# Mutations in an antibody Fv directed at a DUF3263 domain-containing protein

Target, DUF3263 domain-containing protein: MAELTERDRAVLELEGRGWRTAGAKEQAIRQELGISATRYYQLLNALLDRAEALAHAPVLVNRLRRVRQQRREAR

Starting Fv, numbered sequentially along each chain: VH: QVQLVQSGAEVKKPGASVKVSCKAFGYTSDVYLAHWVRQAPGQGLEWVGWISMLEDDSRYAQKFQGRVTMTRDTSISTAYMELSRLRSDDTAVYYCARIDVKHQGGFSSWGQGTMVTVSS VL: DIQMTQSPSSVSASVGDRVTIACQASQYVSSNLNWYQQRPGKAPQLLIYAASNLASGVPSRFSGSGSGTDFTLTINSLQPEDFATYYCQQTYSTPFTFGGGTKLEIK

Predicted complex (target, then binder):
Amino acid sequence: MAELTERDRAVLELEGRGWRTAGAKEQAIRQELGISATRYYQLLNALLDRAEALAHAPVLVNRLRRVRQQRREAR
Amino acid sequence: QVQLVQSGAEVKKPGASVKVSCKAFGYTSDVYLAHWVRQAPGQGLEWVGWISMLEDDSRYAQKFQGRVTMTRDTSISTAYMELSRLRSDDTAVYYCARIDVKHQGGFSSWGQGTMVTVSS
Amino acid sequence: DIQMTQSPSSVSASVGDRVTIACQASQYVSSNLNWYQQRPGKAPQLLIYAASNLASGVPSRFSGSGSGTDFTLTINSLQPEDFATYYCQQTYSTPFTFGGGTKLEIK
């Protein structure tokens, strides 16, 4: 099982912070991670399918998996 | 805890350049951004800029634009700041600092500082 | 640039006192306000992040409050190791500006 990188863990940590607006979140992504919002969401989406991410942040990852599944079911 | 170790003190003449290094050590660090902050003797703190350790992208405060260059070597977890065309009011301690996303952009780790003295 | 104004510039206090330091931003900074302690000859250390959260290892006698433009650092029951210079910093927009500092001295 491959360990999460430092960037992987930081993505999960930033995602777990409550965000009032998309603009505030995207600014924090640039200023705290030094990456684009597009790159951030690509990394996050890949992380949601990894067992290592679930082990690291189980509450967050389970919540995000449920939201993704609910969106699929509401179609 | 991440430890940041900076290169040693420098004495320079006006017009020269200086390059300060900042190496990260320790357990699984969140070394994805390095910030640089300076402090002239007896003065407050002044942000110089940051460099992404992950994307090789950088941002500088406007007053340093054109004189500062930040680079990195990820293979040895080291950030660099180079300041050119030095003048006496560049005399300061130069700190590297990094953020931990858990501290929401607060500068959670600081190097010990590098004194740069510019004198004729 | 967002200017950060600290007051007072210095304060003289005794062990056990309660000390309050103010920081005002020239523009709205949300809660993106940090506090640092700097002892003579040492690098700054993070005390408070996001206006009110204690950094790891910081004693509970430190607290921060405020949002928008007006912020306060409070030290309850001052200890000998708390005599240092304190800086606020906004991290809302670049350049990430600092206040001018508040030197806390023993009476």
């Amino acid at each position: 099982m491959a360990e999460l990188t430092e960037r992987d863990r930081a993505v999960l940590e930033l995602e777990g912070r409550g965000w009032r607006t998309a603009g505030a979140k995207e600014q924090a992504i640039r200023q705290e991670l030094g990456i684009s919002a597009t790159r951030y969401y690509q990394l996050l989406n890949a992380l949601l399918d990894r067992a290592e991410a679930l082990a690291h942040a189980p509450v967050l990852v389970n919540r995000l998996r449920r939201v993704r599944q609910q969106r699929r079911e509401a179609r | 805890q991440v430890q940041l170790v900076q290169s040693g003190a420098e004495v320079k003449k006006p017009g020269a350049s200086v390059k300060v290094s900042c190496k990260a050590f320790g357990y699984t660090s969140d070394v994805y951004l390095a910030h640089w902050v300076r402090q002239a003797p007896g003065q407050g703190l002044e942000w110089v800029g940051w460099i992404s350790m992950l994307e090789d992208d950088s941002r500088y405060a406007q007053k340093f634009q054109g004189r500062v260059t930040m680079t990195r070597d990820t293979s040895i977890s080291t950030a660099y700041m180079e300041l050119s065309r030095l003048r006496s009011d560049d005399t300061a301690v130069y700190y590297c600092a990094r953020i931990d996303v858990k501290h929401q952009g607060g500068f959670s780790s600081w190097g010990q500082g590098t004194m740069v003295t510019v004198s004729s | 640039d967002i200017q950060m104004t600290q007051s007072p510039s210095s304060v003289s206090a005794s062990v056990g006192d309660r000390v309050t330091i103010a920081c005002q931003a020239s523009q709205y900074v949300s809660s993106n306000l940090n506090w640092y302690q700097q002892r003579p000859g040492k690098a700054p250390q993070l005390l408070i992040y996001a206006a009110s959260n204690l950094a790891s290892g910081v004693p509970s006698r430190f607290s921060g409050s405020g949002s928008g433009t007006d912020f306060t650092l409070t030290i309850n029951s001052l200890q000998p190791e708390d005599f240092a210079t304190y800086y606020c910093q906004q991290t809302y927009s670049t350049p990430f500006t600092f206040g001018g500092g508040t030197k806390l001295e023993i009476k």

All structures and outcomes here are computed predictions, with no measured affinity behind them.

## Trial 1: heavy-chain Lys102Ser + Gln104Pro

Lys102Ser + Gln104Pro in CDR-H3 ranks far worse than the starting Fv, which remains the working design. Originally, Lys102 lies against target Glu13 and Gln104 against target Arg17. The mutant cannot be placed reliably on the target. A shortened side chain or a proline-constrained loop could be responsible.

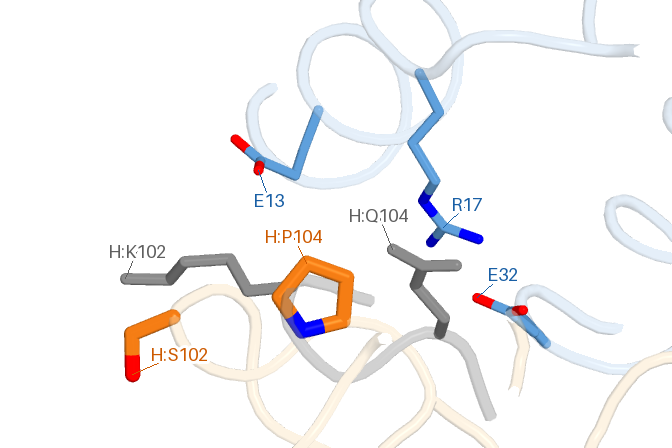
Heavy-chain Lys102Ser + Gln104Pro, with old side chains in gray, new ones in orange, and target Glu13, Arg17 and Glu32 in blue. Throughout, dashed lines are the polar contacts of just the one model drawn; the text goes by what most predictions agree on, which may be fewer bonds.

## Trial 2: heavy-chain Arg98Ser + Gln104His

The CDR-H3 pair Arg98Ser + Gln104His is predicted to improve binding and is carried forward. Position 98 has no stable target contact in either form, and His104 meets target Arg17 as glutamine does. Heavy-chain Val101 gains contact with target Glu32, while heavy-chain Leu54 loses target Arg7. The flat imidazole may suit the arginine's guanidinium group, but neither mutation can be credited alone.

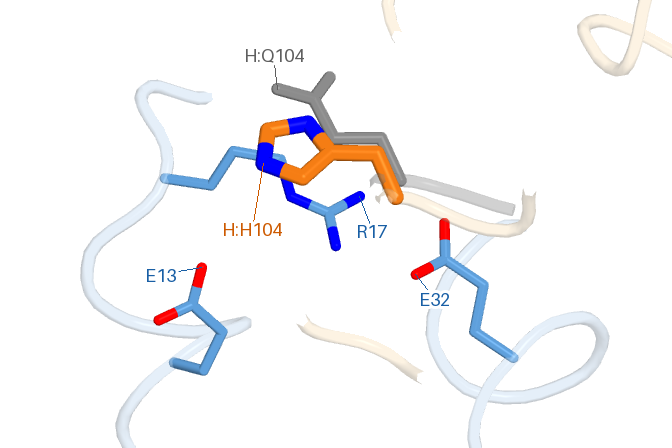
Heavy-chain Gln104His with target Glu13, Arg17 and Glu32.

## Trial 3: heavy-chain Tyr32Lys + Trp50His

With Tyr32Lys + Trp50His, predicted binding is greatly reduced. In CDR-H1, Tyr32 covers target Arg7, Ala10 and Leu33 and hydrogen-bonds to the Arg7 backbone, whereas lysine only grazes target Leu33 and Gly34. In CDR-H2, Trp50 rests on target Arg30, whereas histidine just reaches target Gln31. New hydrogen bonds to Gln31 form elsewhere, but apparently cannot make up for the lost aromatic packing.

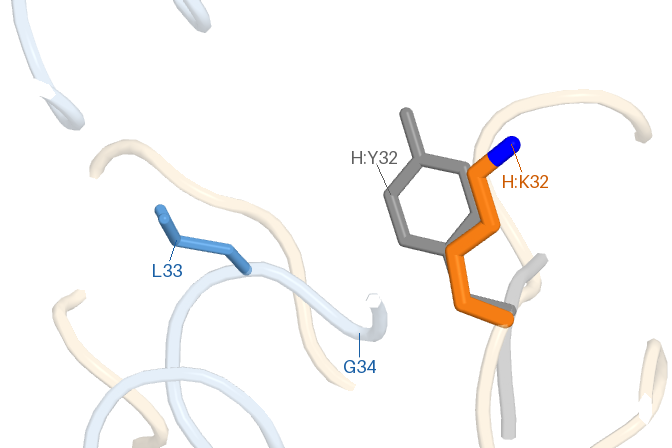
Heavy-chain Tyr32Lys, with the old binder overlaid on the new pose, beside target Leu33 and Gly34.

## Trial 4: heavy-chain Tyr32Phe

Tyr32Phe outperforms the working design in silico and is retained. The ring still covers target Arg7, Ala10 and Leu33, but the hydrogen bond to the Arg7 backbone disappears with the hydroxyl. This largely nonpolar patch seems to favor the ring itself, and the bond may not repay the cost of removing water from a polar group.

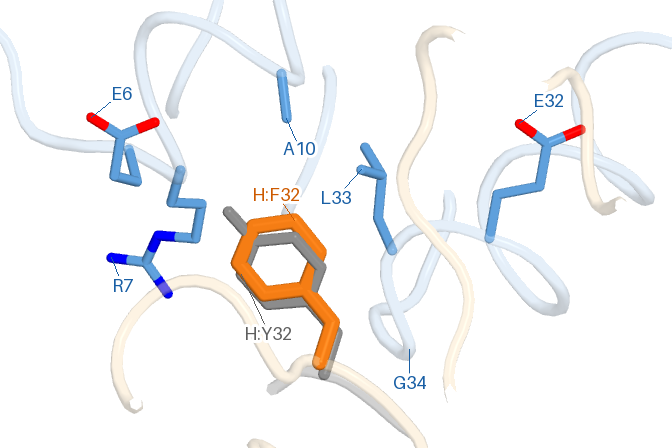
Heavy-chain Tyr32Phe with target Arg7, Ala10, Leu33 and their neighbors.

## Trial 5: heavy-chain Leu33Ala + light-chain Phe96Trp

Heavy-chain Leu33Ala + light-chain Phe96Trp ranks worse. The CDR-H1 leucine spans target Gln31 through Gly34, while alanine scarcely reaches Gln31. In CDR-L3, either aromatic residue contacts target Gln31, but the mutant loses the backbone hydrogen bond from light-chain Tyr92 to target Gln27. These losses plausibly outweigh new heavy-chain hydrogen bonds to target Gln31 and Glu32.

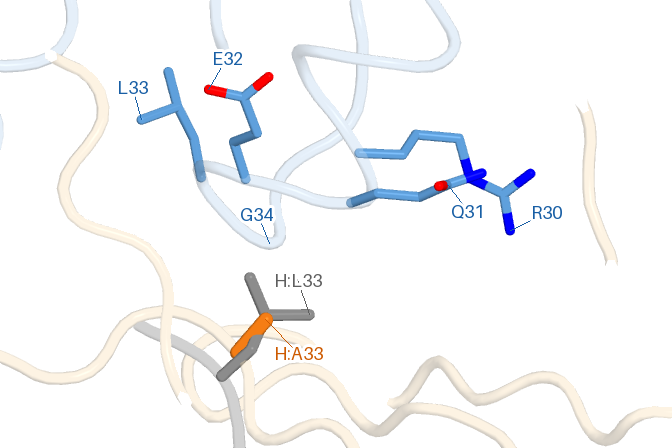
Heavy-chain Leu33Ala with target Arg30 through Gly34.

## Trial 6: heavy-chain Ser29His

Ser29His leaves predicted binding essentially unchanged and is not adopted. Both residues only brush target Glu6, suggesting that this CDR-H1 position is too peripheral for the added ring to matter.

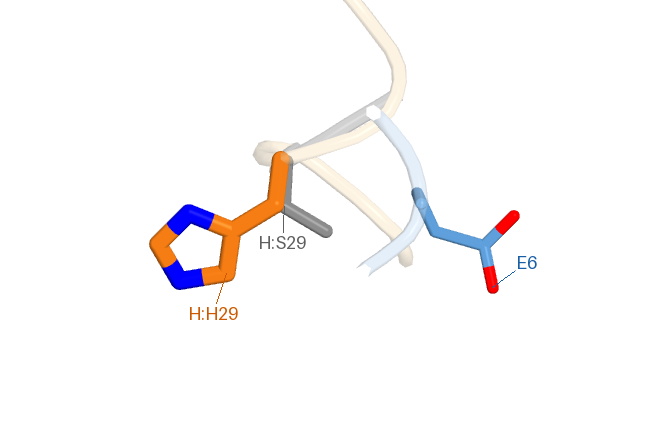
Heavy-chain Ser29His with target Glu6.

## Trial 7: heavy-chain Phe32His + light-chain Thr94Arg

By the model, heavy-chain Phe32His + light-chain Thr94Arg makes the Fv much less likely to bind. His32 keeps target Arg7 and Leu33 but loses Ala10, and heavy-chain Leu33 parts from target Leu33. Light-chain position 94 stays at the fringe of target Gln31. A smaller, more polar ring probably fits the nonpolar patch poorly, although the added CDR-L3 charge may contribute.

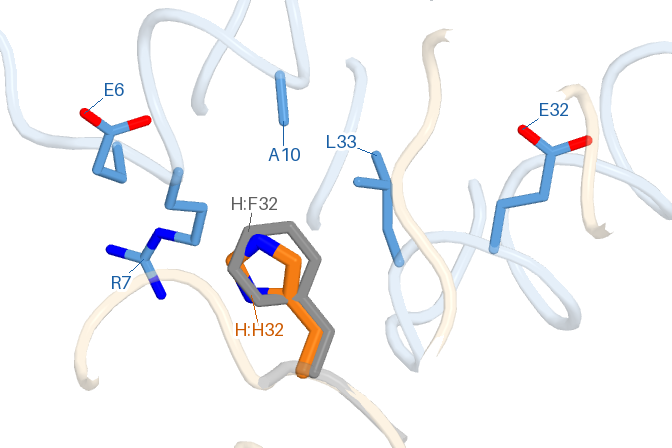
Heavy-chain Phe32His with target Arg7, Ala10 and Leu33.

## Trial 8: heavy-chain Glu55Leu + Ser58Trp

Glu55Leu + Ser58Trp in CDR-H2 underperforms sharply in silico. Leucine preserves the contact with target Ile35 but cannot reproduce the glutamate's hydrogen bond to the target Ser36 backbone. Ser58 lightly touches target Arg30, whereas tryptophan finds no lasting partner. The lost bond, the unused bulk or both may explain the decline, which occurs even though heavy-chain Leu54 regains target Arg7.

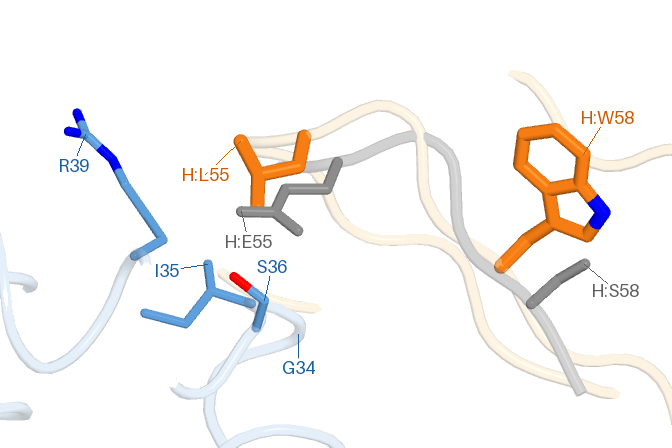
Heavy-chain Glu55Leu + Ser58Trp with target Gly34, Ile35, Ser36 and Arg39.

## Trial 9: heavy-chain Ile99Tyr + light-chain Thr91Leu

Heavy-chain Ile99Tyr + light-chain Thr91Leu is predicted to impair binding severely. In the working design, Ile99 of CDR-H3 sits against target Glu32, and Thr91 of CDR-L3 skims target Gln31. Larger side chains might crowd the junction of these loops, but the mutant yields no dependable complex in which to check this.

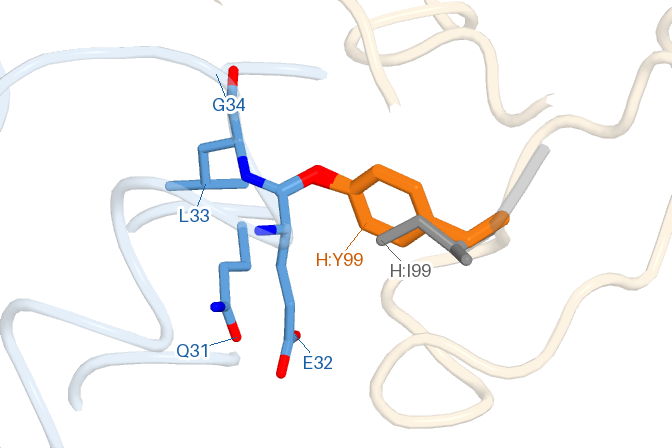
Heavy-chain Ile99Tyr with target Gln31 through Gly34.

## Trial 10: heavy-chain His35Ser + Val101Arg

His35Ser + Val101Arg ranks far worse. His35 of CDR-H1 has only marginal contact with target Gln31. Val101 of CDR-H3, however, nestles among target Ala10, Glu13, Leu14 and Leu33, and its backbone hydrogen-bonds to target Arg17. A long, charged arginine is probably hard to accommodate there, though the mutant's placement is uncertain and the two mutations are not separated.

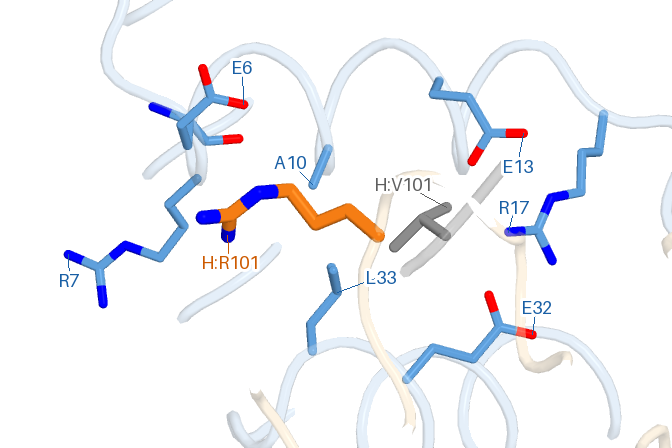
Heavy-chain Val101Arg with target Ala10, Glu13, Arg17 and Leu33.

## Trial 11: heavy-chain Ser29His + His104Asp

Predicted binding is strongly reduced by Ser29His + His104Asp. His29 makes no persistent contact, while Asp104 stays against target Arg17 and adds a salt bridge to it. Because Ser29His alone is neutral, aspartate is the likely cause, yet the contacts do not explain why. Repulsion from nearby target Glu13 and Glu32 is one possibility.

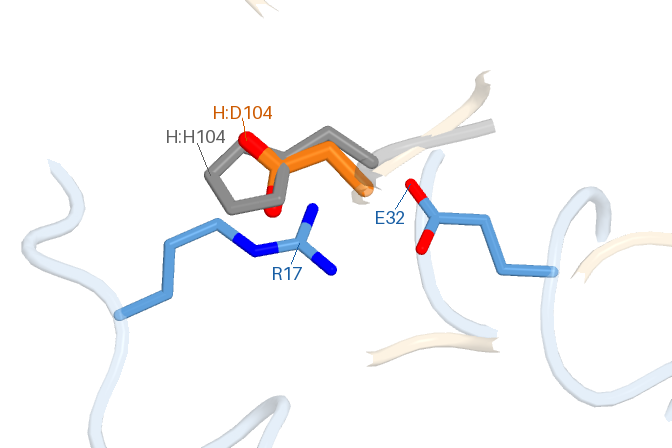
Heavy-chain His104Asp with target Arg17 and Glu32.

## Trial 12: heavy-chain Val101Phe

Val101Phe underperforms the working design in silico. Phenylalanine keeps target Ala10 and Glu13 but trades Leu14 and Leu33 for Glu6 and Arg9, and the backbone bond to target Arg17 is lost. The ring appears too large for the valine's site. New hydrogen bonds, from heavy-chain His104 to target Glu13 and from light-chain Tyr28 to target Arg20, do not compensate.

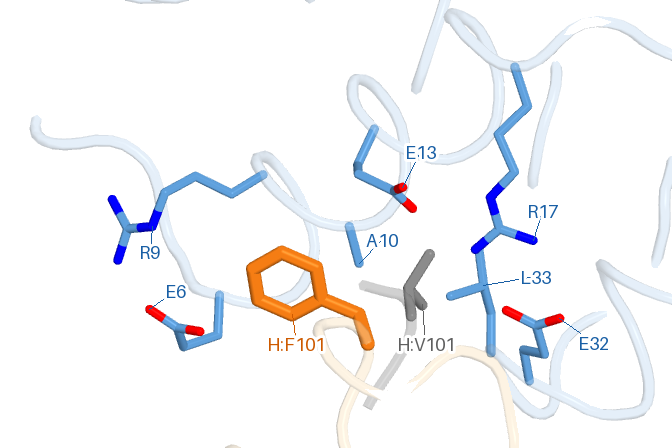
Heavy-chain Val101Phe with target Glu6, Arg9, Ala10, Glu13, Arg17 and Leu33.

## Trial 13: light-chain Ser93Asn

Ser93Asn ranks about level with the working design, which keeps its serine. The mutation turns a glancing CDR-L3 contact with target Gln27 into a hydrogen bond. Such a bond may merely replace one with water, giving little net gain.

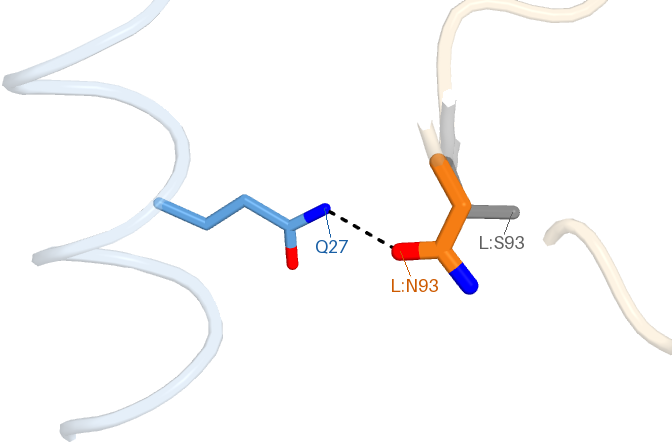
Light-chain Ser93Asn with target Gln27.

## Trial 14: heavy-chain Phe32Gly + His104Gln

The Phe32Gly + His104Gln variant is far less likely to bind, by the model. Glycine gives up the ring's packing against target Arg7, Ala10 and Leu33, leaving faint contact with target Leu33 and Gly34. Gln104, the starting residue, still meets target Arg17. The missing ring is the more evident explanation, but the reversion may add to the loss.

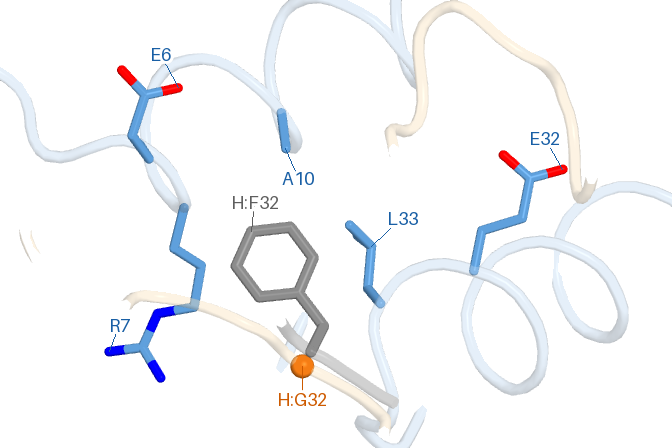
Heavy-chain Phe32Gly with target Arg7, Ala10 and Leu33.

## Trial 15: heavy-chain His104Arg

His104Arg is predicted to impair binding. Arginine gains a salt bridge with target Glu13 but brings a positive charge against target Arg17, the histidine's partner. Heavy-chain Val101 loses target Leu14 and its backbone bond to Arg17, and heavy-chain Leu33 loses target Leu33. Repulsion and disturbed neighboring contacts seem to cost more than the salt bridge supplies.

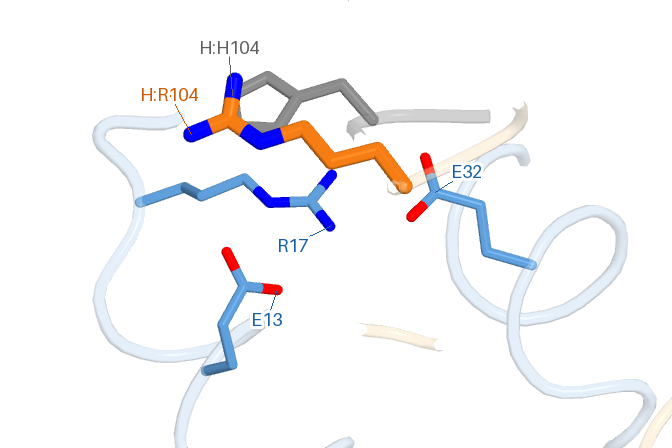
Heavy-chain His104Arg with target Glu13, Arg17 and Glu32.

## Trial 16: heavy-chain Val101Asn

Val101Asn ranks far worse. Asparagine hydrogen-bonds to target Glu6 and keeps Ala10, but gives up the valine's contacts with target Glu13, Leu14, Leu33 and Arg17. Heavy-chain Phe32 and His104 pick up target Glu6 and Glu13, respectively. Since asparagine is close to valine in size, the result suggests that this site also depends on nonpolar character and shape.

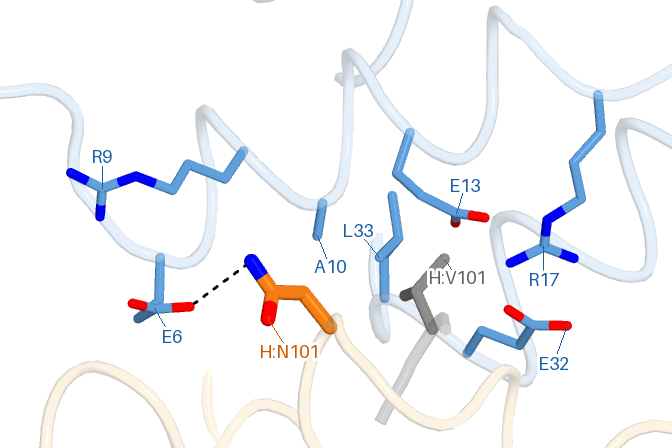
Heavy-chain Val101Asn with target Glu6, Ala10, Glu13, Arg17 and Leu33.

## Trial 17: heavy-chain Leu54Gln + Lys102Arg

Leu54Gln + Lys102Arg improves predicted binding and joins the working design. In CDR-H2, glutamine keeps the leucine's contact with target Ile35, adds Gly34 and hydrogen-bonds to target Arg7. In CDR-H3, arginine settles against target Glu13, which lysine hardly reaches in the preceding working design. Heavy-chain Ile99 loses target Glu32. Either mutation, or both, could account for the gain.

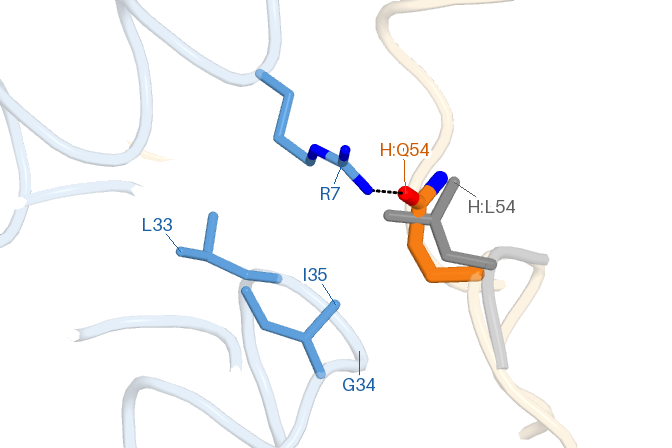
Heavy-chain Leu54Gln with target Arg7, Leu33, Gly34 and Ile35.

## Final design: heavy-chain Tyr32Phe + Leu54Gln + Arg98Ser + Lys102Arg + Gln104His

The best design combines the mutations of trials 2, 4 and 17 with an unchanged light chain. It ranks far better than the starting Fv, and its interface is predicted with confidence.

Final sequence: VH: QVQLVQSGAEVKKPGASVKVSCKAFGYTSDVFLAHWVRQAPGQGLEWVGWISMQEDDSRYAQKFQGRVTMTRDTSISTAYMELSRLRSDDTAVYYCASIDVRHHGGFSSWGQGTMVTVSS VL: DIQMTQSPSSVSASVGDRVTIACQASQYVSSNLNWYQQRPGKAPQLLIYAASNLASGVPSRFSGSGSGTDFTLTINSLQPEDFATYYCQQTYSTPFTFGGGTKLEIK

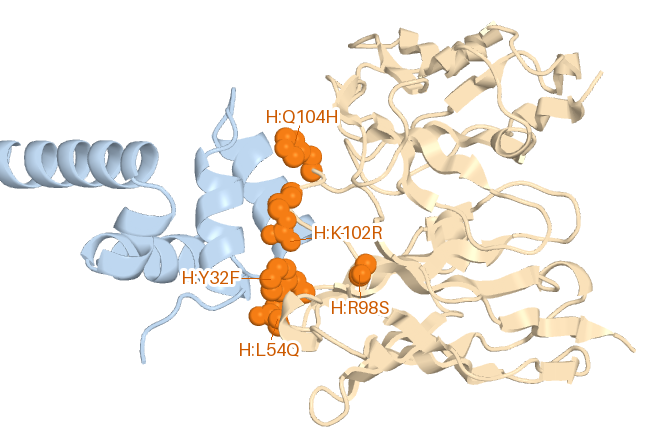
The final complex, with the target in pale blue, the binder in pale orange and the mutated side chains as orange spheres.

The predictions favor a closely fitted nonpolar center on the heavy chain: phenylalanine at 32 over target Arg7, Ala10 and Leu33, and a compact valine at 101 against target Ala10, Glu13 and Leu14. Heavy-chain Leu33, lying along target Gln31 through Gly34, also appears worth keeping, as do heavy-chain Trp50 on target Arg30 and light-chain Tyr92 and Phe96 on target Gln27 and Gln31.

Around this center, they favor polar heavy-chain residues, although the evidence comes mostly from paired mutations: Gln54 toward target Arg7, Glu55 toward the target Ser36 backbone, Arg102 on target Glu13 and His104 on target Arg17.

On the heavy chain, they disfavor small or strongly polar residues at 32, bulky or polar ones at 101, and a full charge of either sign at 104. An added hydrogen bond or salt bridge is not enough by itself to improve predicted binding, particularly when it comes at the expense of the central packing.